# Learning a Spo0B surface one side chain at a time

The target is the Spo0B C-terminal domain-containing protein from Bacillaceae.

Target sequence: MKKQLDIVELLRHSRHDWLNKLQLIKGNIELDNLDRVKEIIEEMVFEAEYEAKLSNLKLPSLAAYLMTYNWESHKVFIEYEVLGEVQDLSKYDRSMINWTKSLIELLENSVHPNGNHHLNISIDIRNNDVRFFFDFRGIISETDKITLWVKNNNSEEQISITDYDLHTTEMSLEVSLL

Starting binder sequence: PSPEVREVLEEFRRQYAIHGSKPWAGLAVFATAIAKALKVFRRTGDMDALDLVKELLDERDEYIKENF

Structure prediction before any mutation:
């Protein structure tokens, strides 16, 4: 019940954000500020495309989490992209949300309290080979926490960490869905 | 409306007829149509495309109330 209500409220919030951007486009057209119109529409198209692709993966819990994460104040800013043809990933929804949430909470607790921290999540779908790429850039204060987490989280039944790289200013993880 | 905007609306109606009875599938139909309408505006500047985006957002909100 609460998860379904959270999704409804989050989609309503998205609608208000989109309506605000539509008004900004109309206002900037009236001001003949076409450079600003181009910037706004490119941002909207980018966001809408990845929302559409993410929605078509049949991962409702993960989609709701990712689409709404930046609406709250966090140290880490998240972006996502979906590459390739969408397919039904519904059997992975529970494991992927739990795994992804654990990773993001780890990053939130491992980064410097100040700074610009950015996580890009790329979902790469090639035939029946689905991979997630997690690319973090920022300032990592607690690299040992990340190393331990990776060691403890490579035994998941449906999720395999296939490559990993960690530095004080960046982290990358490649993950395969089994 | 322009032929491009009408095509987006007609495709939305076709997909909604197929998938609208399943809540997450229906949401995906809205998301796809909104993205297509925005791309039409980006390419053409046609204000009817933005009006379609607003209409799709309004309909999506009602769909959520009815199906979730």
């Amino acid at each position: 019940m609460k998860k379904q209500l959270d999704i409804v409220e989050l989609l309503r919030h998205s609608r208000h954000d989109w309506l605000n951007k539509l008004q900004l486009i109309k206002g900037n057209i009236e001001l003949d500020n076409l450079d600003r119109v181009k910037e706004i529409i490119e941002e909207m198209v980018f966001e809408a495309e990845y929302e559409a692709k993410l929605s078509n993966l049949k991962l409702p819990s993960l989609a709701a989490y990712l689409m709404t994460y930046n609406w709250e104040s966090h140290k880490v800013f998240i972006e996502y992209e979906v590459l390739g043809e969408v397919q039904d990933l519904s059997k992975y929804d529970r494991s992927m949300i739990n795994w992804t949430k654990s990773l993001i909470e780890l990053l939130e607790n491992s980064v410097h309290p100040n700074g610009n921290h950015h996580l890009n999540i790329s979902i790469d779908i090639r035939n029946n080979d689905v991979r997630f790429f997690f690319d973090f850039r920022g300032i990592i204060s607690e690299t040992d926490k990340i190393t331990l987490w990776v060691k403890n989280n490579n035994s998941e039944e449906q999720i395999s960490i296939t490559d990993y790289d960690l530095h004080t200013t960046e982290m990358s993880l490649e993950v395969s869905l089994l | 409306p322009s032929p491009e905007v009408r095509e987006v609306l007609e495709e939305f109606r076709r997909q909604y007829a197929i998938h609208g009875s399943k809540p997450w599938a229906g949401l995906a139909v809205f998301a796809t149509a909104i993205a297509k309408a925005l791309k039409v505006f980006r390419r053409t500047g046609d204000m009817d495309a933005l009006d379609l985006v607003k209409e799709l957002l309004d309909e999506r909100d009602e769909y959520i109330k009815e199906n979730f």

All structures and outcomes here are computed, not measured: each verdict on binding rests on how a structure prediction model judged the interface.

## 1. Ala28 to Val

Substituting Ala28 to Val in the binder is predicted to weaken binding to the target, and by a large margin. Ala28 sits on helix 2, where its small side chain rested against the target's Ser55. With Val, the model could no longer place the binder with confidence, so there are no new contacts to read. Valine is bulkier than alanine, and the likely problem is a lack of room where the helix runs close to the target. The starting design stayed as the reference.

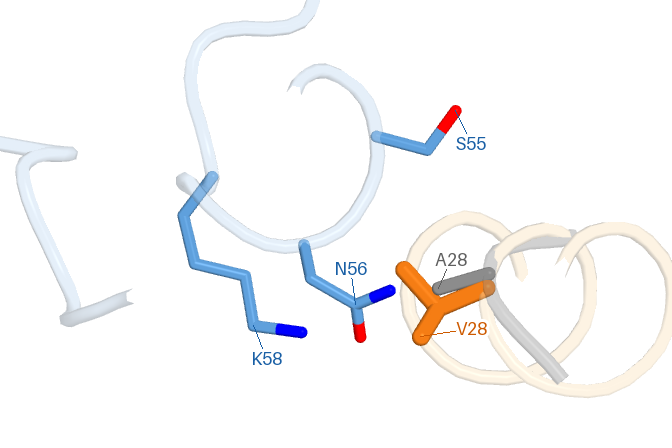
Close-up of Ala28 to Val, with the old side chain in gray, the new one in orange and the target's Ser55, Asn56 and Lys58 in blue. Dashes in these pictures mark polar contacts in a single prediction; a bond that most other predictions lack is treated as absent in the text.

## 2. Asp51 to Thr and Asp58 to Pro

Of the two, the reference and the variant carrying Asp51 to Thr and Asp58 to Pro, the better binder of the target is predicted to be the reference, by a wide margin. Both residues are on the binder's helix 3. Asp51 made only slight contact with the target's Lys26, while Asp58 formed a salt bridge with Arg15. The variant's placement was too uncertain to interpret. Proline cannot pair with Arg15 and tends to break a helix from within, which may be the larger problem, though the two changes were not separated. The reference was kept.

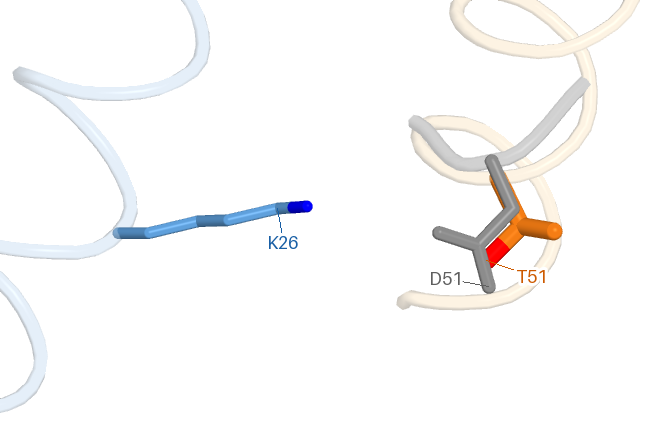
Close-up of Asp51 to Thr, with the target's Lys26.

## 3. Lys54 to Glu and Asp61 to Ile

Checked in silico, Lys54 to Glu together with Asp61 to Ile looks like a binder upgrade. On helix 3, Lys54 had only grazed the target's Leu19 and Leu22. Glu54 packed against Leu22 and formed a salt bridge with Lys26. Ile61 still lay against Arg15, as Asp61 had. Elsewhere, the binder's Trp24 gained contact with Ala63, while Thr32 lost its hydrogen bond to Asn56. The opposite charges of Glu54 and Lys26 offer a plausible reason for the gain, but the pair was tested together. This variant became the reference.

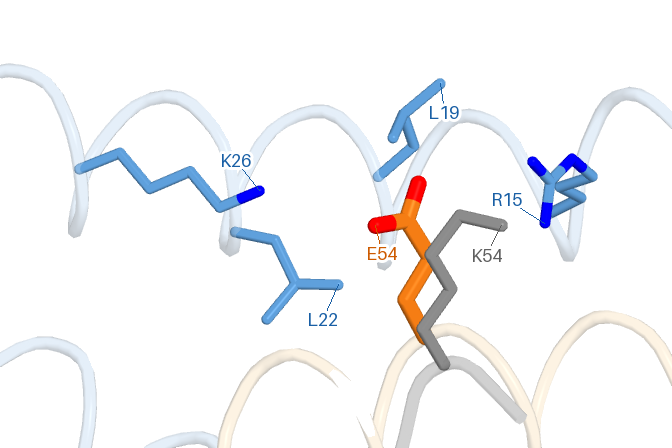
Close-up of Lys54 to Glu, with the target's Arg15, Leu19, Leu22 and Lys26.

## 4. Leu38 to Phe and Lys39 to Glu

Introduced into the binder, Leu38 to Phe and Lys39 to Glu give a predicted affinity that is severely compromised. These neighbors sit on helix 2. In the reference, Leu38 packed on the target's Met44 and Val45, while Lys39 packed on Val45 and formed a salt bridge with Glu49. The model found no reliable placement for the variant. Glutamate would bring a negative charge toward Glu49, a likely source of repulsion, but the bulkier Phe38 may also have contributed. The reference did not change.

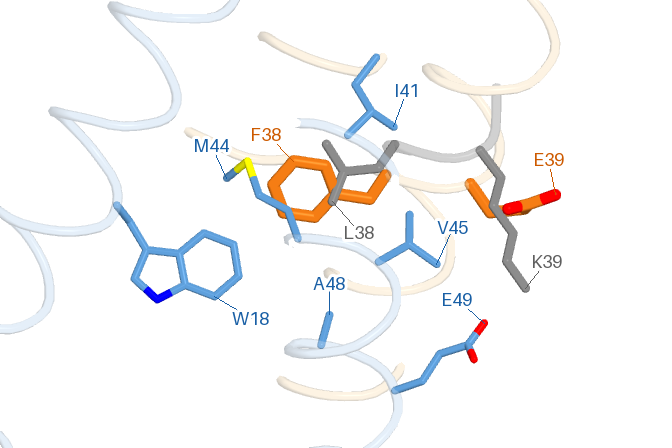
Close-up of Leu38 to Phe and Lys39 to Glu, with the target's Trp18, Ile41, Met44, Val45, Ala48 and Glu49.

## 5. Leu57 to Val and Arg60 to Ser

When Leu57 to Val and Arg60 to Ser are introduced, the complex with the target is predicted to be much weaker. Both positions are on helix 3. Leu57 packed on the target's Trp18, and Arg60 held a salt bridge with Glu51. The modelled pose lost its certainty with the two changes in place. Serine carries no charge to pair with Glu51, and valine is shorter than leucine, so either loss could matter. The reference carried on unchanged.

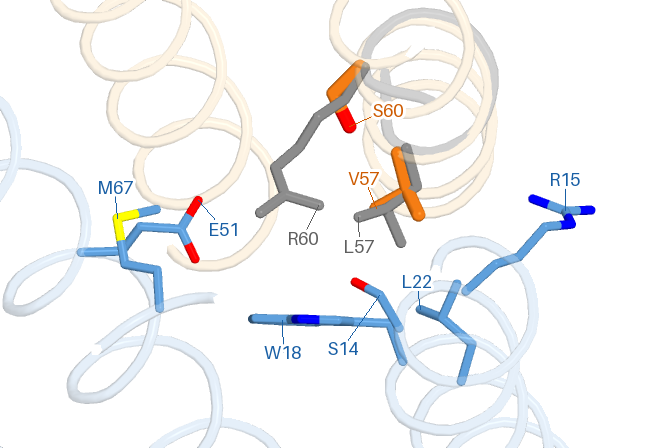
Close-up of Leu57 to Val and Arg60 to Ser, with the target's Ser14, Arg15, Trp18, Leu22, Glu51 and Met67.

## 6. Ile34 to His

Substituting Ile34 to His is predicted to weaken binding to the target, a plain loss rather than a collapse. Ile34, on helix 2, packed on the target's Trp18, and His34 did the same. Other binder residues even picked up contacts: Met47 with Lys26, Val53 with Trp18 and Leu57 with Leu19. The contacts therefore do not explain the drop. The reference kept its isoleucine.

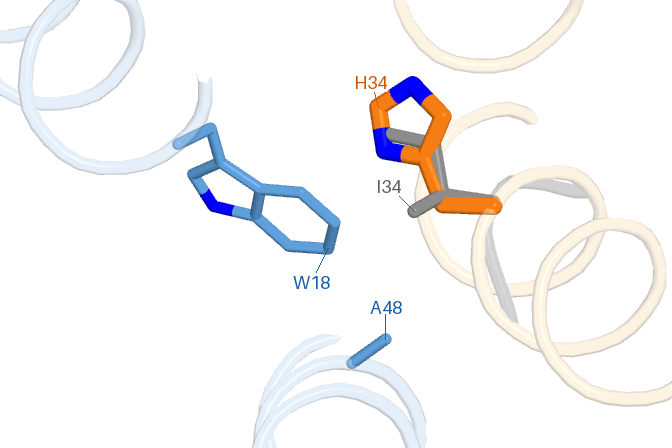
Close-up of Ile34 to His, with the target's Trp18 and Ala48.

## 7. Ala25 to Pro

Of the two, the reference and the Ala25 to Pro variant, the better binder of the target is predicted to be the variant. Ala25 lies near the beginning of helix 2 and had no steady contact with the target. Pro25 made only light contact with Ser55 and Asn56, too little to account clearly for the gain. Proline is rigid and is often tolerated near the start of a helix, so a steadier binder backbone is one possible reason. The proline was carried forward in the new reference.

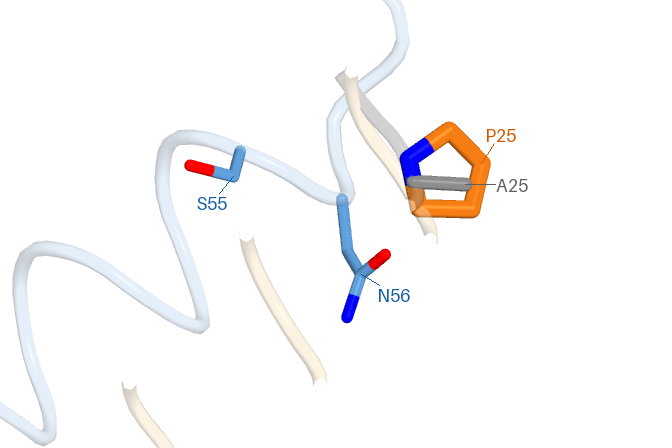
Close-up of Ala25 to Pro, with the target's Ser55 and Asn56.

## 8. Arg42 to Phe and Lys65 to Val

Checked in silico, Arg42 to Phe with Lys65 to Val looks like a severe binder downgrade. On helix 2, Arg42 packed on the target's Ile41 and formed a salt bridge with Glu42. Lys65, on helix 3, had no steady target contact. The variant gave no dependable pose. Phenylalanine brings a bulky, rigid ring that may sit poorly here, but the effect of Val65 was not isolated. The reference remained in place.

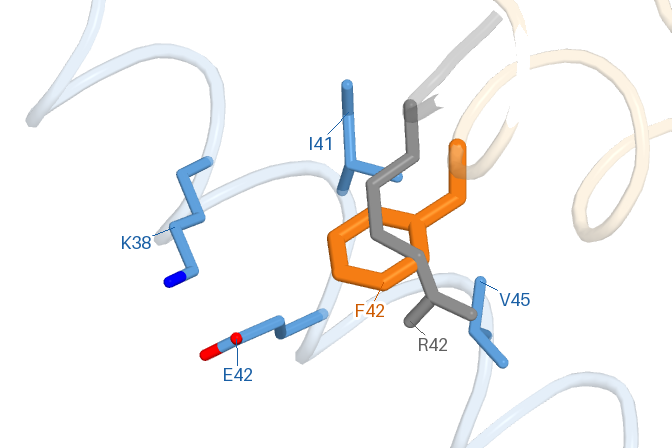
Close-up of Arg42 to Phe, with the target's Lys38, Ile41, Glu42 and Val45.

## 9. Lys39 to Glu and Glu54 to Val

Introduced into the binder, Lys39 to Glu and Glu54 to Val give a predicted affinity that is compromised. Lys39 had paired with the target's Glu49; Glu39 still packed on Val45 but now placed like charges close together. On helix 3, Glu54 had packed on Leu22 and paired with Lys26, whereas Val54 packed on Leu19 instead. The binder's Arg42 also lost its salt bridge with Glu42. Losing favorable charge pairs probably explains the decline, without showing which substitution cost more. The reference held.

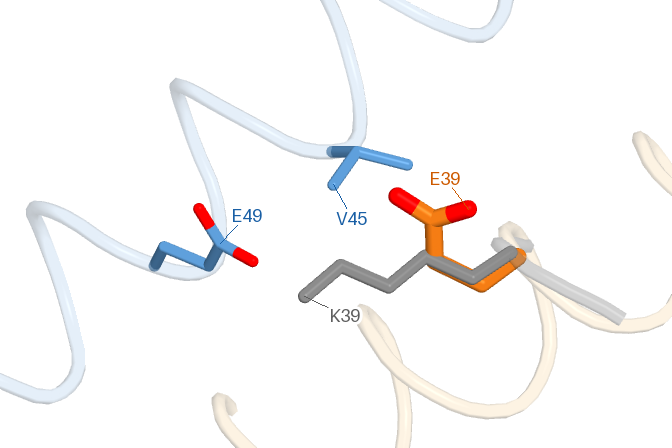
Close-up of Lys39 to Glu, with the target's Val45 and Glu49.

## 10. Ala28 to Val and Asp58 to Tyr

When Ala28 to Val and Asp58 to Tyr are introduced, the complex with the target is predicted to be far weaker. Ala28 had packed on the target's Ala52; Val28 met Ser55 instead. Asp58 had no steady contact in this reference, and Tyr58 gained one with Leu19. Meanwhile, the binder's Trp24 gave up Ser55, Pro60 and Ala63 and touched Thr68. The added bulk at position 28 may have disturbed the fit of helix 2, in keeping with the first step, although Tyr58 could also have played a part. The reference was retained.

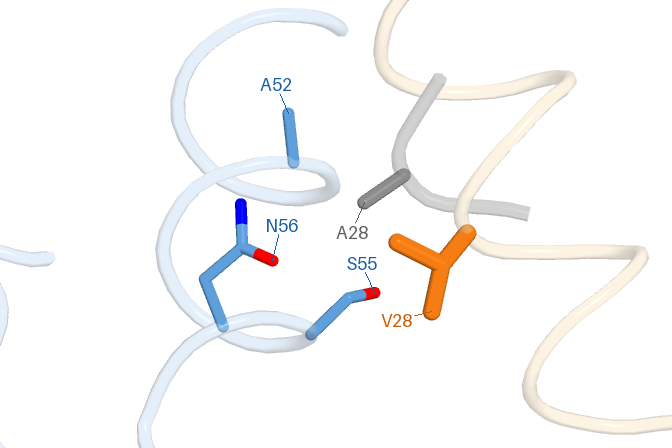
Close-up of Ala28 to Val, with the target's Ala52, Ser55 and Asn56.

## 11. Arg42 to Met and Ile61 to Asp

Substituting Arg42 to Met and Ile61 to Asp is predicted to strengthen binding to the target. Met42 gave up the salt bridge with the target's Glu42 but packed on both Ile41 and Glu42. Asp61 packed on Arg12 and Arg15 and formed a salt bridge with Arg12, where Ile61 had only packed on Arg15. Ile64 also gained contact with Arg12, and Phe68 with Leu11. An acidic residue suits this basic patch, which may have helped, but Met42 shares any credit. The variant became the reference, with position 61 back to its original aspartate.

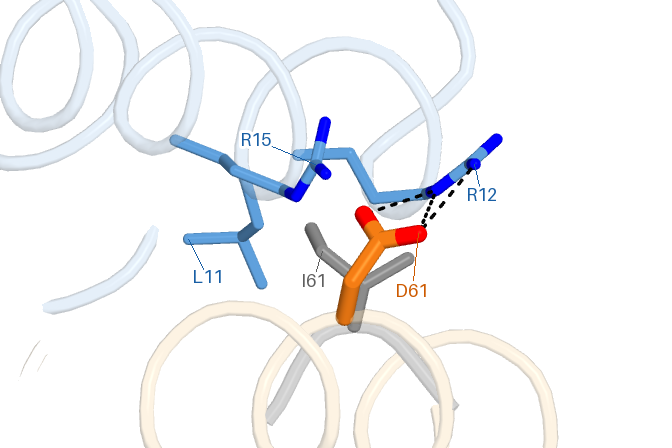
Close-up of Ile61 to Asp, with the target's Leu11, Arg12 and Arg15.

## 12. Ala31 to Leu and Leu50 to Met

Of the two, the reference and the variant with Ala31 to Leu and Leu50 to Met, the better binder of the target is predicted to be the reference, by a large margin. Leu31, on helix 2, kept alanine's contacts with Glu51 and Ala52. Met50, on helix 3, kept leucine's faint contacts with Leu22 and Ile25. The losses came elsewhere: Val53 left Leu22, Leu57 left Leu19, and Arg60 lost its salt bridge with Glu51. Asp61 did gain one with Arg15. The larger Leu31 may have shifted the helices, but Met50 cannot be excluded. The reference stood.

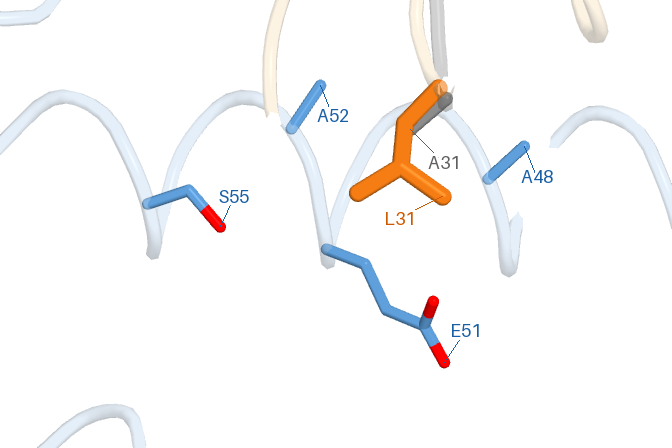
Close-up of Ala31 to Leu, with the target's Ala48, Glu51, Ala52 and Ser55.

## 13. Leu50 to Ala and Leu57 to Phe

Checked in silico, Leu50 to Ala with Leu57 to Phe looks like a marked binder downgrade. Both are on helix 3. Leu50 lay at the edge of contact with the target's Leu22 and Ile25, while Leu57 packed on Trp18 and Leu19. No trustworthy arrangement emerged for the variant. One change removes greasy bulk and the other adds an aromatic ring, so a poorer fit is plausible, with its source unresolved. The reference was left as it was.

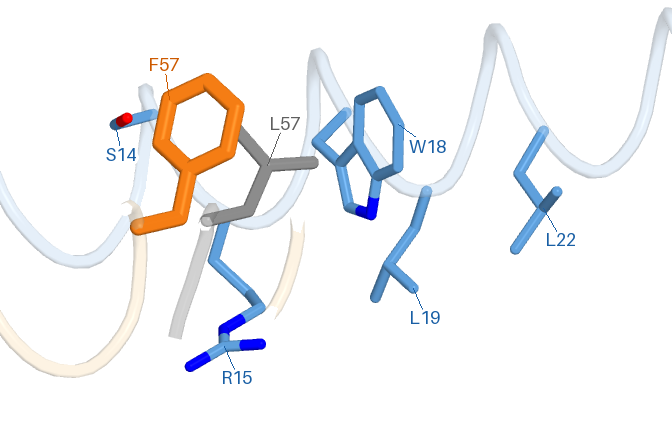
Close-up of Leu57 to Phe, with the target's Ser14, Arg15, Trp18, Leu19 and Leu22.

## 14. Ile34 to Thr and Leu57 to Ile

Introduced into the binder, Ile34 to Thr and Leu57 to Ile give a predicted affinity that is conserved. Thr34 made lighter contact with the target's Trp18 than Ile34 had, and brushed Ala48. Ile57 kept Trp18 and Leu19 and added Arg15 and Leu22. Isoleucine is as greasy as leucine and similar in size, so its broader packing may have offset the weaker contact at position 34. With no clear gain, the reference was not replaced.

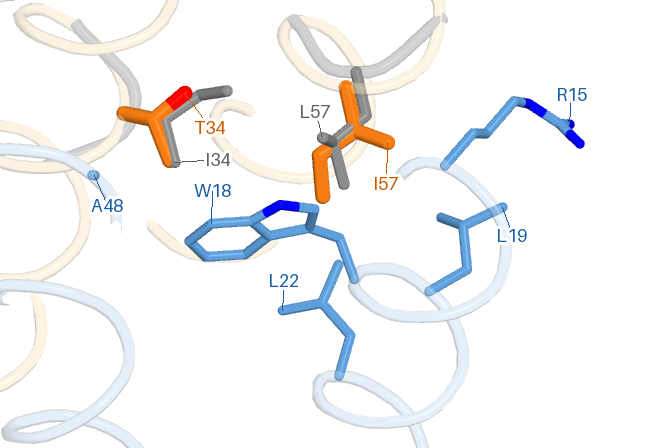
Close-up of Leu57 to Ile and Ile34 to Thr, with the target's Arg15, Trp18, Leu19, Leu22 and Ala48.

## 15. Ala28 to Ile

When Ala28 to Ile is introduced, the complex with the target is predicted to be much weaker. Ala28 packed on the target's Ala52 from helix 2. Isoleucine, larger still than valine, left the model unsure how the partners fit together. Tight space around this position is again the likeliest reading. The reference kept its alanine.

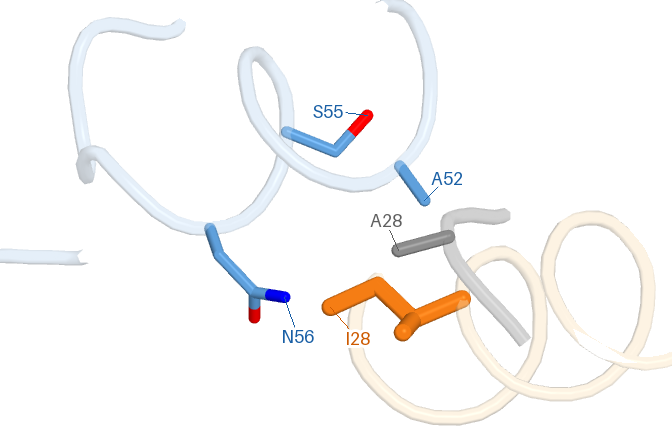
Close-up of Ala28 to Ile, with the target's Ala52, Ser55 and Asn56.

## 16. Gly20 to Ala and Asp61 to Glu

Substituting Gly20 to Ala and Asp61 to Glu is predicted to leave binding to the target essentially unchanged. Position 20 is in a loop and had no steady target contact with either residue. Glu61 packed on Arg12 and Arg15 as Asp61 had, and formed salt bridges with both rather than with Arg12 alone. Both acids carry the same negative charge, which may be why the exchange mattered so little. The reference stayed.

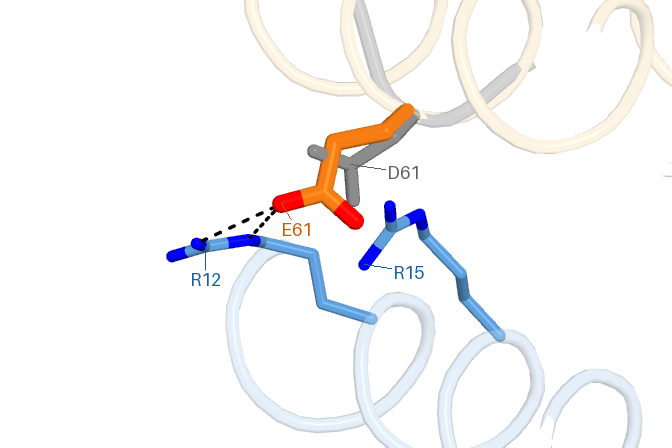
Close-up of Asp61 to Glu, with the target's Arg12 and Arg15.

## What this target wants from a binder

The best design overall is the reference set at step 11. It differs from the start by Ala25 to Pro, Arg42 to Met and Lys54 to Glu, and is predicted to bind far better.

Final binder sequence: PSPEVREVLEEFRRQYAIHGSKPWPGLAVFATAIAKALKVFMRTGDMDALDLVEELLDERDEYIKENF

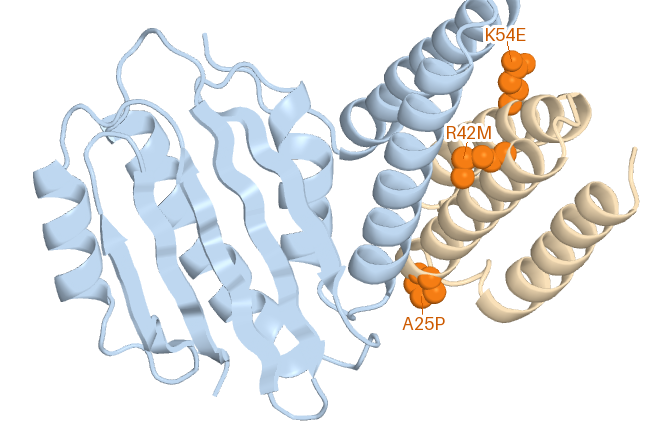
The whole final complex, with the target in pale blue, the binder in pale orange and the side chains that differ from the start as orange spheres.

The predictions favor a small residue at position 28, facing Ala52 and Ser55: valine and isoleucine each did badly there alone. Alanine also looks the safer choice at 31, though leucine was tried only alongside another change. Proline at 25 is the one gain seen in isolation.

Greasy side chains suit the middle of the interface. Leu38 meets the target's Ile41, Met44 and Val45, while Ile34 and Leu57 meet Trp18. Histidine at 34 was worse. At 57, isoleucine was tolerated in a pair, while valine and phenylalanine appeared only in poor pairs. Trp24 covers a broad greasy patch including Pro60 and Ala63, but was never varied.

Charge should complement the target. The predictions favor acids at 54 and 61, facing Lys26 and Arg12, and bases at 39 and 60, facing Glu49 and Glu51. These lessons come from paired changes, and position 61 also accepted isoleucine in one improved pair. At 42, methionine appeared in a better pair and phenylalanine in a much worse one, so flexible packing looks preferable to a rigid ring.

What to avoid, then, is extra bulk at 28, glutamate at 39 and, more tentatively, proline within helix 3.